Mutating a minibinder against Protein NATD1

A glutamate on a helix of Protein NATD1, from Obtectomera, stands out in this target site because it meets two of the binder's helices at once. Around it lie tyrosine, isoleucine, histidine and lysine side chains, and beside it a short strand runs into an acidic tail. The binder is a helical protein of 69 residues. All structures and outcomes here are predictions from a structural model, plausible but not verified by measurement.

Target sequence: MSGMLTRARAFSTEALKVVNNVAKQQFAVSIKGEDAVISYEKKGKGITLIHTNVPQAFQGKGVGKLLAQYAFDHALENRLNVICKCHFLAKFYEDNINKYKVLNVKLELE

Starting binder sequence: SLRELLRRQYLEYLRYYLRKKFRDPRYRKYVEEVLAEAEKADIDTYAALRRLKQQAVRRIRERARREQA

A model of the two together, with the target as the first chain:
Amino acid sequence: MSGMLTRARAFSTEALKVVNNVAKQQFAVSIKGEDAVISYEKKGKGITLIHTNVPQAFQGKGVGKLLAQYAFDHALENRLNVICKCHFLAKFYEDNINKYKVLNVKLELE
Amino acid sequence: SLRELLRRQYLEYLRYYLRKKFRDPRYRKYVEEVLAEAEKADIDTYAALRRLKQQAVRRIRERARREQA
Repeated sequence: MSGMLTRARAFSTEALKVVNNVAKQQFAVSIKGEDAVISYEKKGKGITLIHTNVPQAFQGKGVGKLLAQYAFDHALENRLNVICKCHFLAKFYEDNINKYKVLNVKLELE
Repeated sequence: SLRELLRRQYLEYLRYYLRKKFRDPRYRKYVEEVLAEAEKADIDTYAALRRLKQQAVRRIRERARREQA
């Protein structure tokens, strides 16, 4: 009897890779065939962060923070001005202000 | 300081939001009164911003209803 078939897999974000899907204007990570994304719009030296969607099955497991880190790191590395329309991302920016304070971030939250 | 950076960002957002939401000139007096008061407040956290924004919206609508009804 193989015990490997009864062993549950623990979820981990360490193997997840966020990619910049330029065609869809999304920062995305694929998790078990589903995508978690940040939707954006890029114009010149500006990027608007519009919406964050994490499938319910993966909420509360750090996936949103992984996406947020990638998005703000992308803006930092490319010297982009940021317009933030997403409440989750606005809170992430506050929580990580030491790292991202050099970014020009404007909030356009609903 | 980082506190002051966040405070300036949140005040700028509140100005943008309230002036856009209450664009009709009939609200201008109430919007500007609320913004002047917000400049004196310590809104340097996201939680404080959310609470103050909700209070501001309610106050502007209430004043307009009462004074222009």

At the start, Leu2, Leu5 and Leu6 of binder helix 1 gather around target Ile97, and later turns of that helix follow the target's strand and tail. Binder Tyr10 and the backbone of Tyr46, in helix 3, both hydrogen-bond to the glutamate, target Glu94. Mutations are always in the binder, and residues numbered above 69 always belong to the target. Each mutant is made from, and compared with, the best design so far.

1. Q: What does Y16R do to binding? A: Predicted affinity increases. Tyr16, in helix 1, rests against target Glu108. Arg16 forms a salt bridge with that glutamate, hydrogen-bonds to the backbone of Leu107 and lies against Lys106. The new polar contacts appear to outweigh both the nearby positive charge of Lys106 and the loss of packing between binder Gln9 and Leu107. Y16R is carried forward.

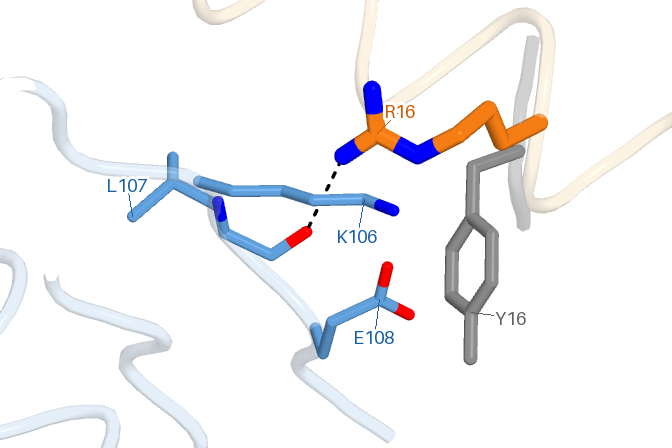
Y16R beside target Lys106, Leu107 and Glu108, with the old side chain gray, the new one orange and target residues blue. Only one of the repeated predictions is pictured each time, with dashes for its possible hydrogen bonds; only those that persist from model to model count as bonds in the text.

2. Q: How does L5F+L6V+Y10A+R16M fare? A: It is predicted to weaken binding greatly, and the model cannot place the mutant reliably. Before mutation, Leu5 and Leu6 cover target Ile97, Tyr10 hydrogen-bonds to Glu94, and Arg16 pairs with Glu108. Alanine and methionine cannot supply those polar contacts, which may contribute, but no single mutation can be blamed.

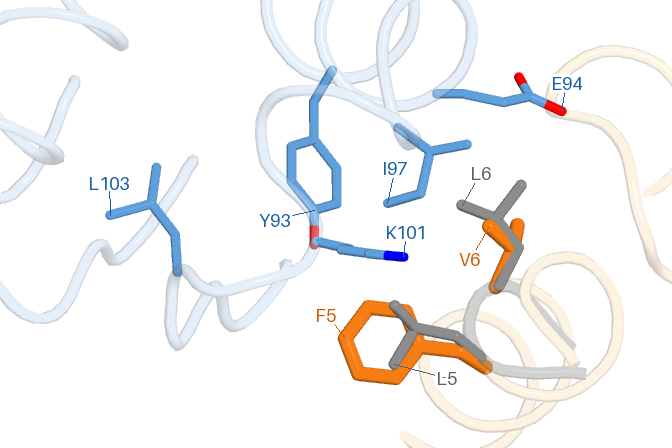
L5F and L6V near target Tyr93, Glu94, Ile97 and Lys101.

3. Q: What follows from Q9I+Y10H+Y17K+T45Y? A: Predicted affinity decreases sharply, with no dependable bound arrangement. Gln9 normally hydrogen-bonds to target Tyr93 and the backbone of Val105, which an isoleucine side chain cannot do. Histidine at position 10 may fall short of Glu94. Tyr17 and the loop residue Thr45 only graze the target beforehand, although their mutations could also play a part.

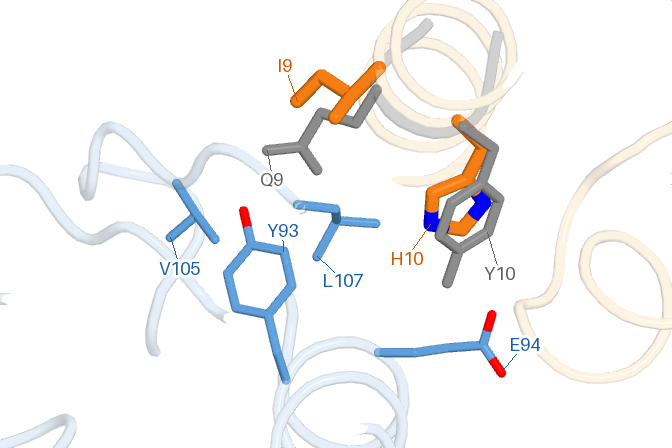
Q9I and Y10H, laid onto the earlier pose, with target Tyr93, Glu94, Val105 and Leu107.

4. Q: What is the effect of R8E? A: It is computed to be unfavorable. Neither Arg8 nor Glu8, in helix 1, keeps a lasting contact with the target, yet the binder shifts. Leu2 leaves target Asn98, and Leu5 leaves Ile97 and Lys101. Meanwhile Gln9 gains packing and a hydrogen bond at Leu107, and Tyr10 reaches Leu109. The charge reversal seems to act indirectly, perhaps through how the helix sits.

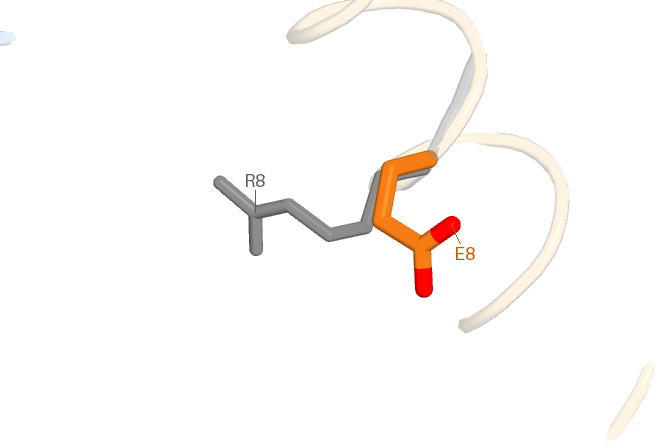
R8E, with the old binder laid onto the new pose and no target residue near enough to draw.

5. Q: How does Y17L compare with the best design so far? A: It is inferior by the score. Tyr17, in helix 1, brushes target Leu109 and Glu110, while Leu17 brushes only Leu109. The shorter side chain may lose some reach toward the tail, but such faint contacts explain little.

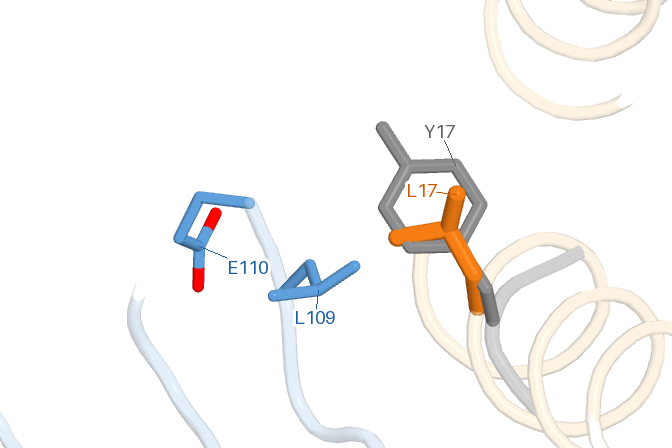
Y17L next to target Leu109 and Glu110.

6. Q: What happens with L5V+L6R+Y10F+R16Q? A: This mutant is expected to reduce affinity greatly, and its position on the target is uncertain. Valine shortens a side chain that touches target Ile97 and Lys101, and Arg6 brings a charge where leucine meets Ile97 and Glu94. Phe10 lacks the hydroxyl that bonds to Glu94, and Gln16 lacks the charge that pairs with Glu108. Any of these could matter.

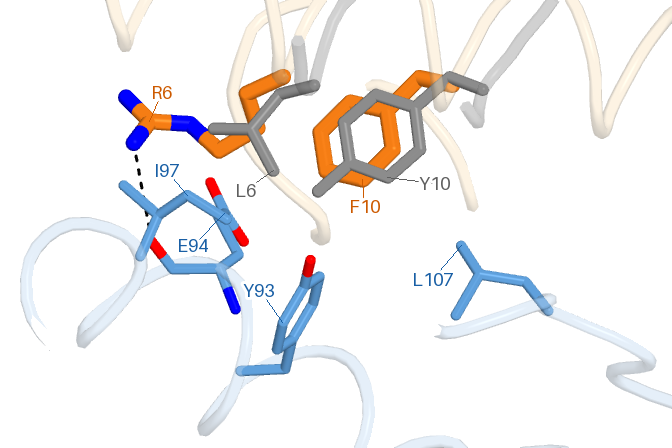
L6R and Y10F among target Tyr93, Glu94, Ile97 and Leu107.

7. Q: What does L2F+L5I+Y17R+Y46V do? A: It is computed to be strongly unfavorable. Phe2 keeps the partners of Leu2, but Ile5 only skims target Ile97 and Lys101, and Arg17 hardly reaches Leu109. Val46 retains the backbone hydrogen bond to Glu94 and lies against Ala90 and Glu94. It gives up the tyrosine's hydrogen bond to His87 and its packing on His87 and Lys91, although binder Arg50 now touches His87. The losses at positions 5 and 46 are plausible causes, neither tested alone.

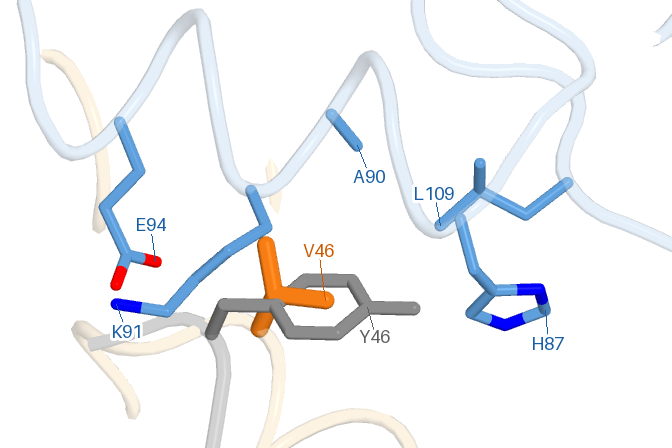
Y46V with target His87, Ala90, Lys91 and Glu94.

8. Q: How does binding respond to L5H+L6F+Y10H+Y46K? A: Predicted affinity decreases greatly, and no trustworthy complex emerges. The mutant replaces two leucines on target Ile97 and both tyrosines around Glu94. Lys46 would also put a positive charge near target Lys91, where a ring previously packs. Disturbing both contacting helices together may be too much, though the individual effects remain unknown.

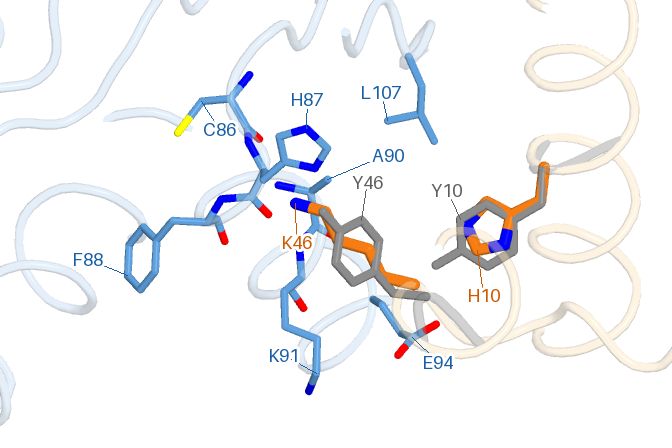
Y46K and Y10H, laid onto the earlier pose, with target His87, Lys91, Glu94 and Leu107.

9. Q: What comes of Y13W? A: The mutation is predicted to weaken binding severely. Like Tyr13, Trp13 lies along target Leu107, Glu108 and Leu109 and hydrogen-bonds to the Leu109 backbone. The visible loss is in helix 3, where binder Lys53 no longer bonds to the backbone of Glu110. The larger ring may disturb the tail, but the contacts do not account for so large an effect.

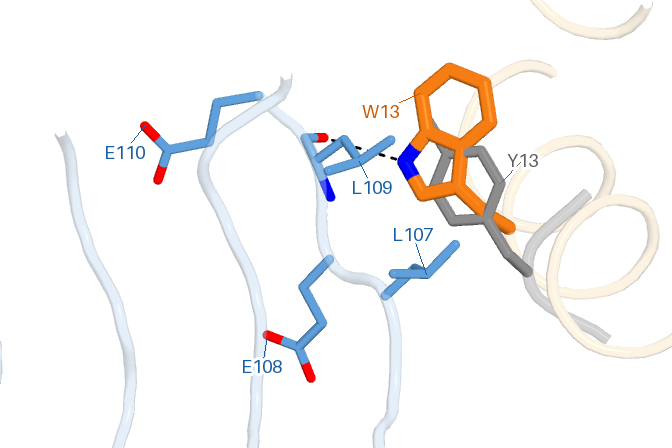
Y13W alongside target Leu107, Glu108, Leu109 and Glu110.

10. Q: Where does L6I+Y13L+R16H+Y17L stand? A: It is far inferior by the score, and the model finds no convincing fit. Leu13 cannot make the tyrosine's hydrogen bond to target Leu109, and His16, short and mostly neutral, is unlikely to replace the salt bridge to Glu108. Ile6 changes the shape offered to Ile97. Only Y17L has been isolated, and it is computed to be unfavorable alone.

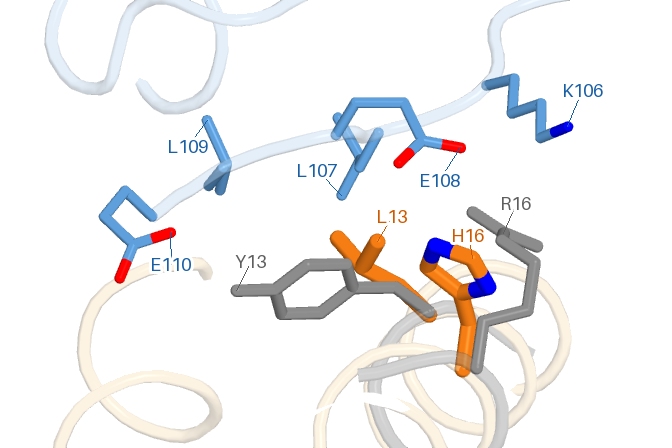
Y13L and R16H, laid onto the earlier pose, with target Lys106 through Glu110.

11. Q: What is the result of Y13K? A: It is expected to reduce affinity sharply, leaving the binder without a reliable placement. Tyr13 both covers target Leu107 through Leu109 and bonds to the backbone there. Lysine might seem suited to an acidic tail, but its flexible, charged side chain probably reproduces that combination poorly, and target Lys106 may repel it.

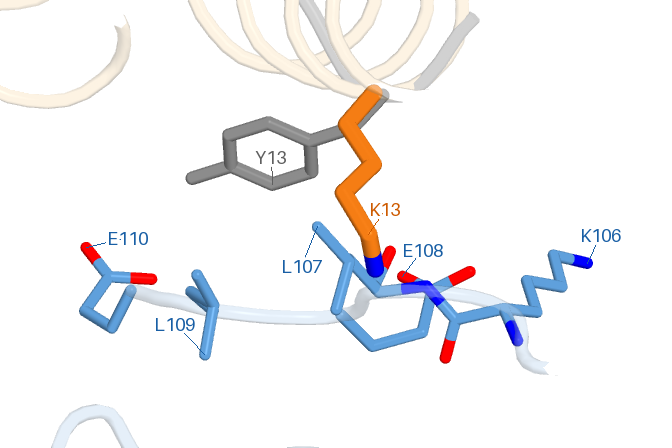
Y13K, laid onto the earlier pose, with target Lys106 through Glu110.

12. Q: How does L2D affect the design? A: Predicted affinity decreases. At the start of helix 1, Leu2 touches target Ile97, Asn98 and Lys101, and Asp2 keeps only Ile97 and Lys101. Binder Leu5 loses its packing and Tyr13 leaves Leu107, though Gln9 gains contacts with Lys106 and Leu107. A carboxylate is probably a poor cover for Ile97, even with a lysine nearby.

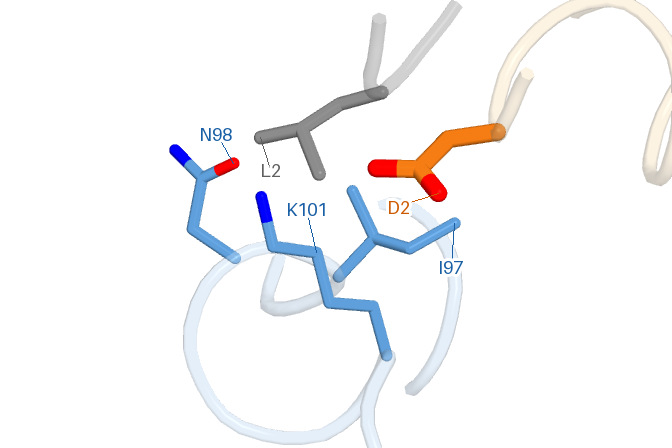
L2D near target Ile97, Asn98 and Lys101.

13. Q: What about L6Y? A: It is computed to be highly unfavorable, and the bound arrangement becomes uncertain. Leu6 fits against Glu94 and Ile97 on the target helix. Tyrosine is longer, more rigid and polar at its tip, so a reasonable inference is that it does not fit between the two helices.

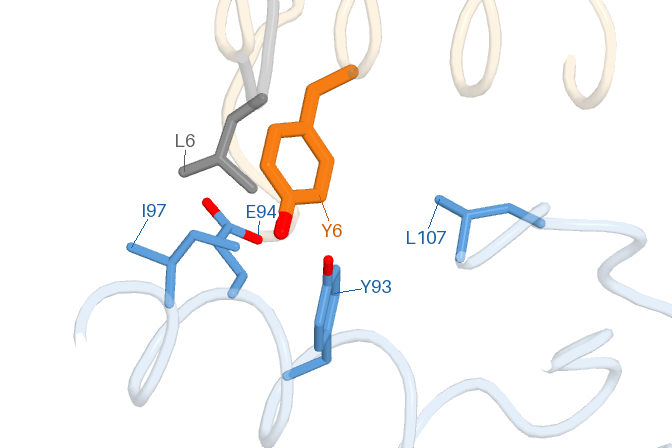
L6Y with target Tyr93, Glu94, Ile97 and Leu107.

14. Q: What happens with L5H+R8E+Q9L+Y13N? A: The combination is expected to enhance affinity. His5 stays on target Ile97, lets go of Lys101 and hydrogen-bonds to Tyr93. Leu9 gives up the glutamine's hydrogen bonds and packs against Tyr93 and Leu107. Asn13 covers less of the tail than tyrosine does, but touches Leu107 and bonds to its backbone. Glu8 has no lasting target contact. Further along, Arg16 leaves Lys106 and the Leu107 backbone to settle against Glu108, binder Lys20 gains a salt bridge to Glu110, and Lys53 bonds to the Leu109 backbone. Positions 5 and 9 seem to exchange polar and nonpolar roles, but the credit belongs to the set, especially as R8E alone is computed to be unfavorable. All four mutations are carried forward with Y16R.

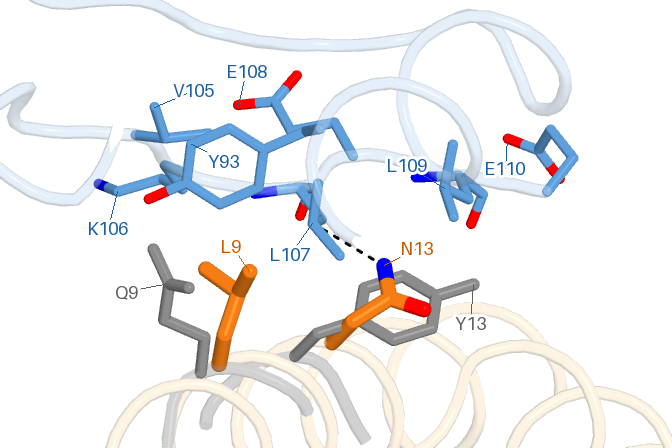
Y13N and Q9L with target Tyr93 and Val105 through Glu110.

15. Q: How does L9I+R16I+K20L+D44K fare? A: Predicted affinity decreases steeply. Ile9 keeps the leucine's contacts with target Tyr93 and Leu107, and binder Leu6 gains one with Tyr93. However, Ile16 merely grazes Lys106 and Leu20 has no steady partner, so the salt bridges to Glu108 and Glu110 vanish. In the loop, Lys44 loses the aspartate's faint touch on Glu94. The unpaired acidic tail is a likely, but not isolated, cause.

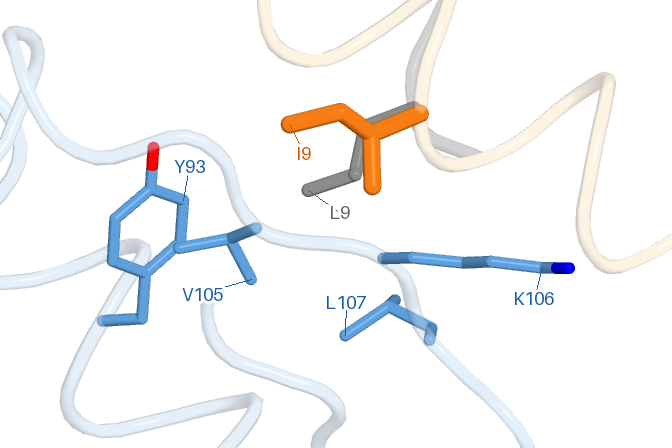
L9I beside target Tyr93, Val105, Lys106 and Leu107.

16. Q: What is the effect of L9Q+R16K+D44V+L49M? A: It is predicted to weaken binding greatly. Gln9 bonds to the backbone of target Val105 but lacks the leucine's packing on Tyr93 and Leu107. Lys16, though still positive, only brushes Lys106 and does not pair with Glu108, and the bridge from Lys20 to Glu110 also goes. Val44 and Met49 stay marginal, while Tyr46 gains contact with Leu109. Charge alone may not suffice at position 16, although the other mutations cloud that reading.

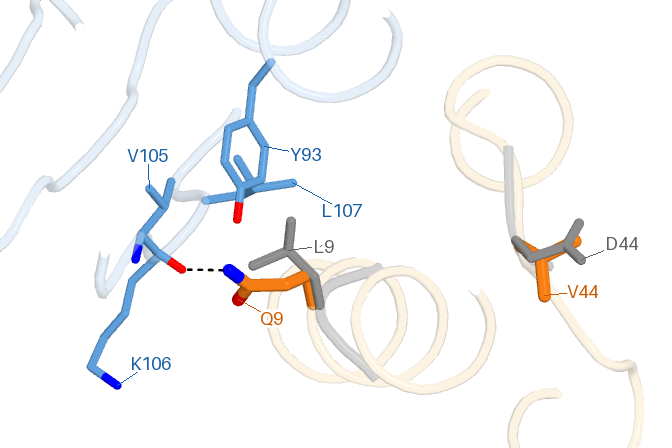
L9Q and D44V, shown with target Tyr93, Val105, Lys106 and Leu107.

17. Q: What does L6V do by itself? A: It is expected to reduce affinity. Leu6 spans target Glu94 and Ile97, whereas Val6 reaches only Ile97. Binder Tyr10 now packs against Glu94, and Arg16 sits near the like charge of Lys106. Together with L6Y, this suggests that leucine is about the size this position needs.

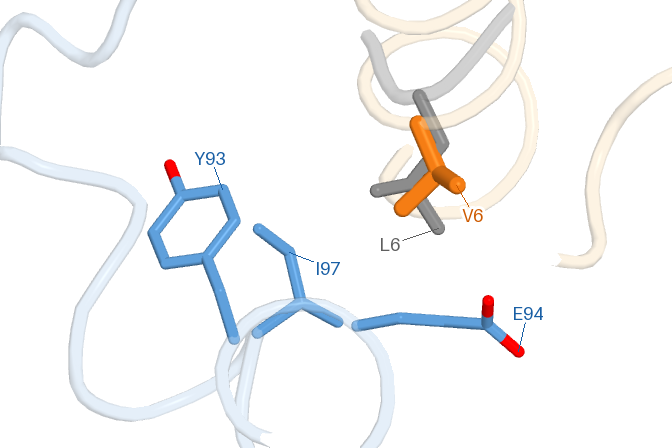
L6V near target Tyr93, Glu94 and Ile97.

18. Q: How does L9F+Y10F+Y46F+R50K compare? A: By the score it is far inferior. Packing actually spreads: Phe9 adds target Val105, Phe10 lies against Glu94, and Phe46 adds Ala90 and Leu109. Position 50 has no steady contact either way. Without the tyrosine hydroxyls, though, the side-chain hydrogen bonds to Glu94 and His87 disappear, and binder Lys20 and Lys53 also release the tail. The extra nonpolar contact apparently fails to repay these polar losses.

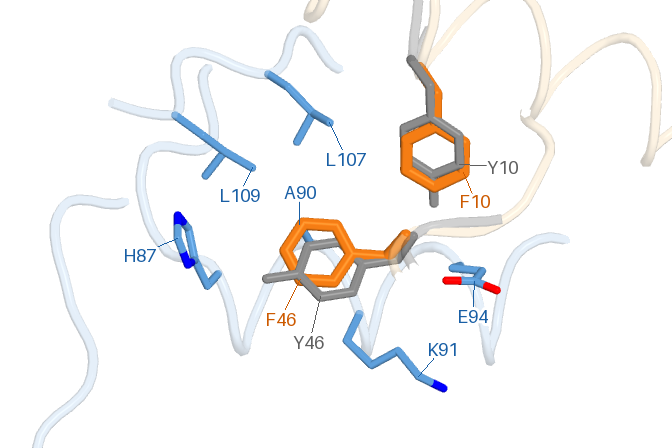
Y46F and Y10F with target His87, Ala90, Lys91, Glu94, Leu107 and Leu109.

19. Q: What follows from L9F+N13Y+Y46D+K53H? A: The set is computed to be strongly unfavorable, with no credible bound position. Large rings replace Leu9 and Asn13, which both touch target Leu107, and may crowd each other. Asp46 removes the ring lying on His87 and Lys91 and brings a negative charge near Glu94, while His53 may not reach the Leu109 backbone. These effects cannot be separated.

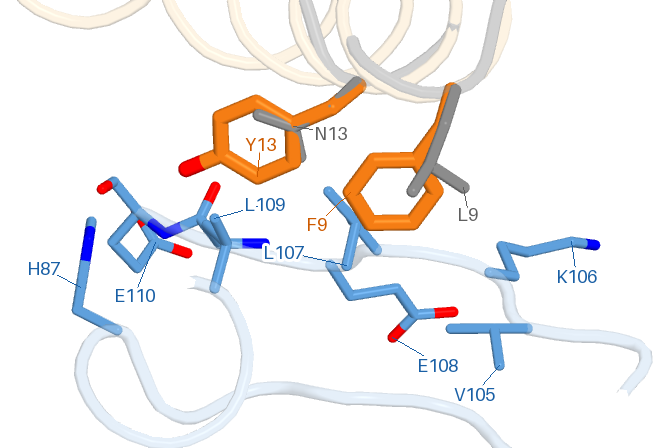
N13Y and L9F, laid onto the earlier pose, with target His87 and Val105 through Glu110.

The best design overall is mutant 14, which differs from the start by L5H+R8E+Q9L+Y13N+Y16R. It is predicted to bind more strongly than the starting design, and its interface is modelled with confidence.

Final binder sequence: SLREHLRELYLENLRRYLRKKFRDPRYRKYVEEVLAEAEKADIDTYAALRRLKQQAVRRIRERARREQA

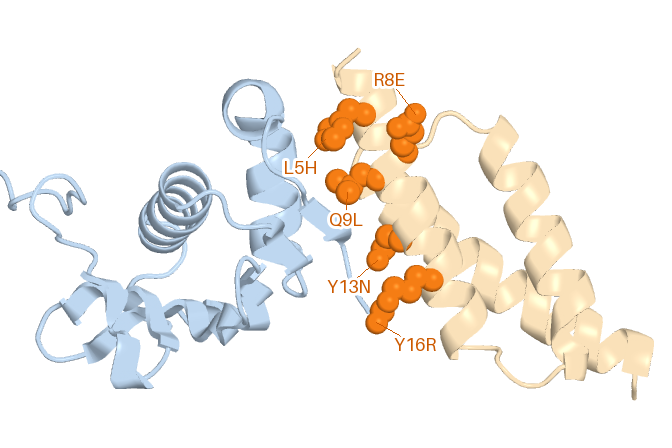
The whole final complex, with the target pale blue, the binder pale orange and side chains that differ from the start as orange spheres.

Against the target helix, the predictions favor leucines at binder positions 2 and 6 to cover Ile97. They also favor keeping Tyr10 and Tyr46, whose hydroxyls reach target Glu94 and His87, although those positions are mutated only in groups. Between helix and strand, they favor His5, Leu9 and Asn13 as a set, providing a hydrogen bond to target Tyr93, nonpolar packing on Tyr93 and Leu107, and a hydrogen bond to the strand backbone. Along the acidic tail, they favor long positive side chains. Arg16 opposite target Glu108 has the most direct support, with Lys20 pairing with Glu110 and Lys53 holding the backbone.

The predictions argue against aspartate at position 2, tyrosine or valine at 6, tryptophan or lysine at 13, and leucine at 17. They also disfavor combinations that remove the hydroxyls of Tyr10 and Tyr46 or the salt bridges to the target's tail, even when nonpolar contact grows in exchange.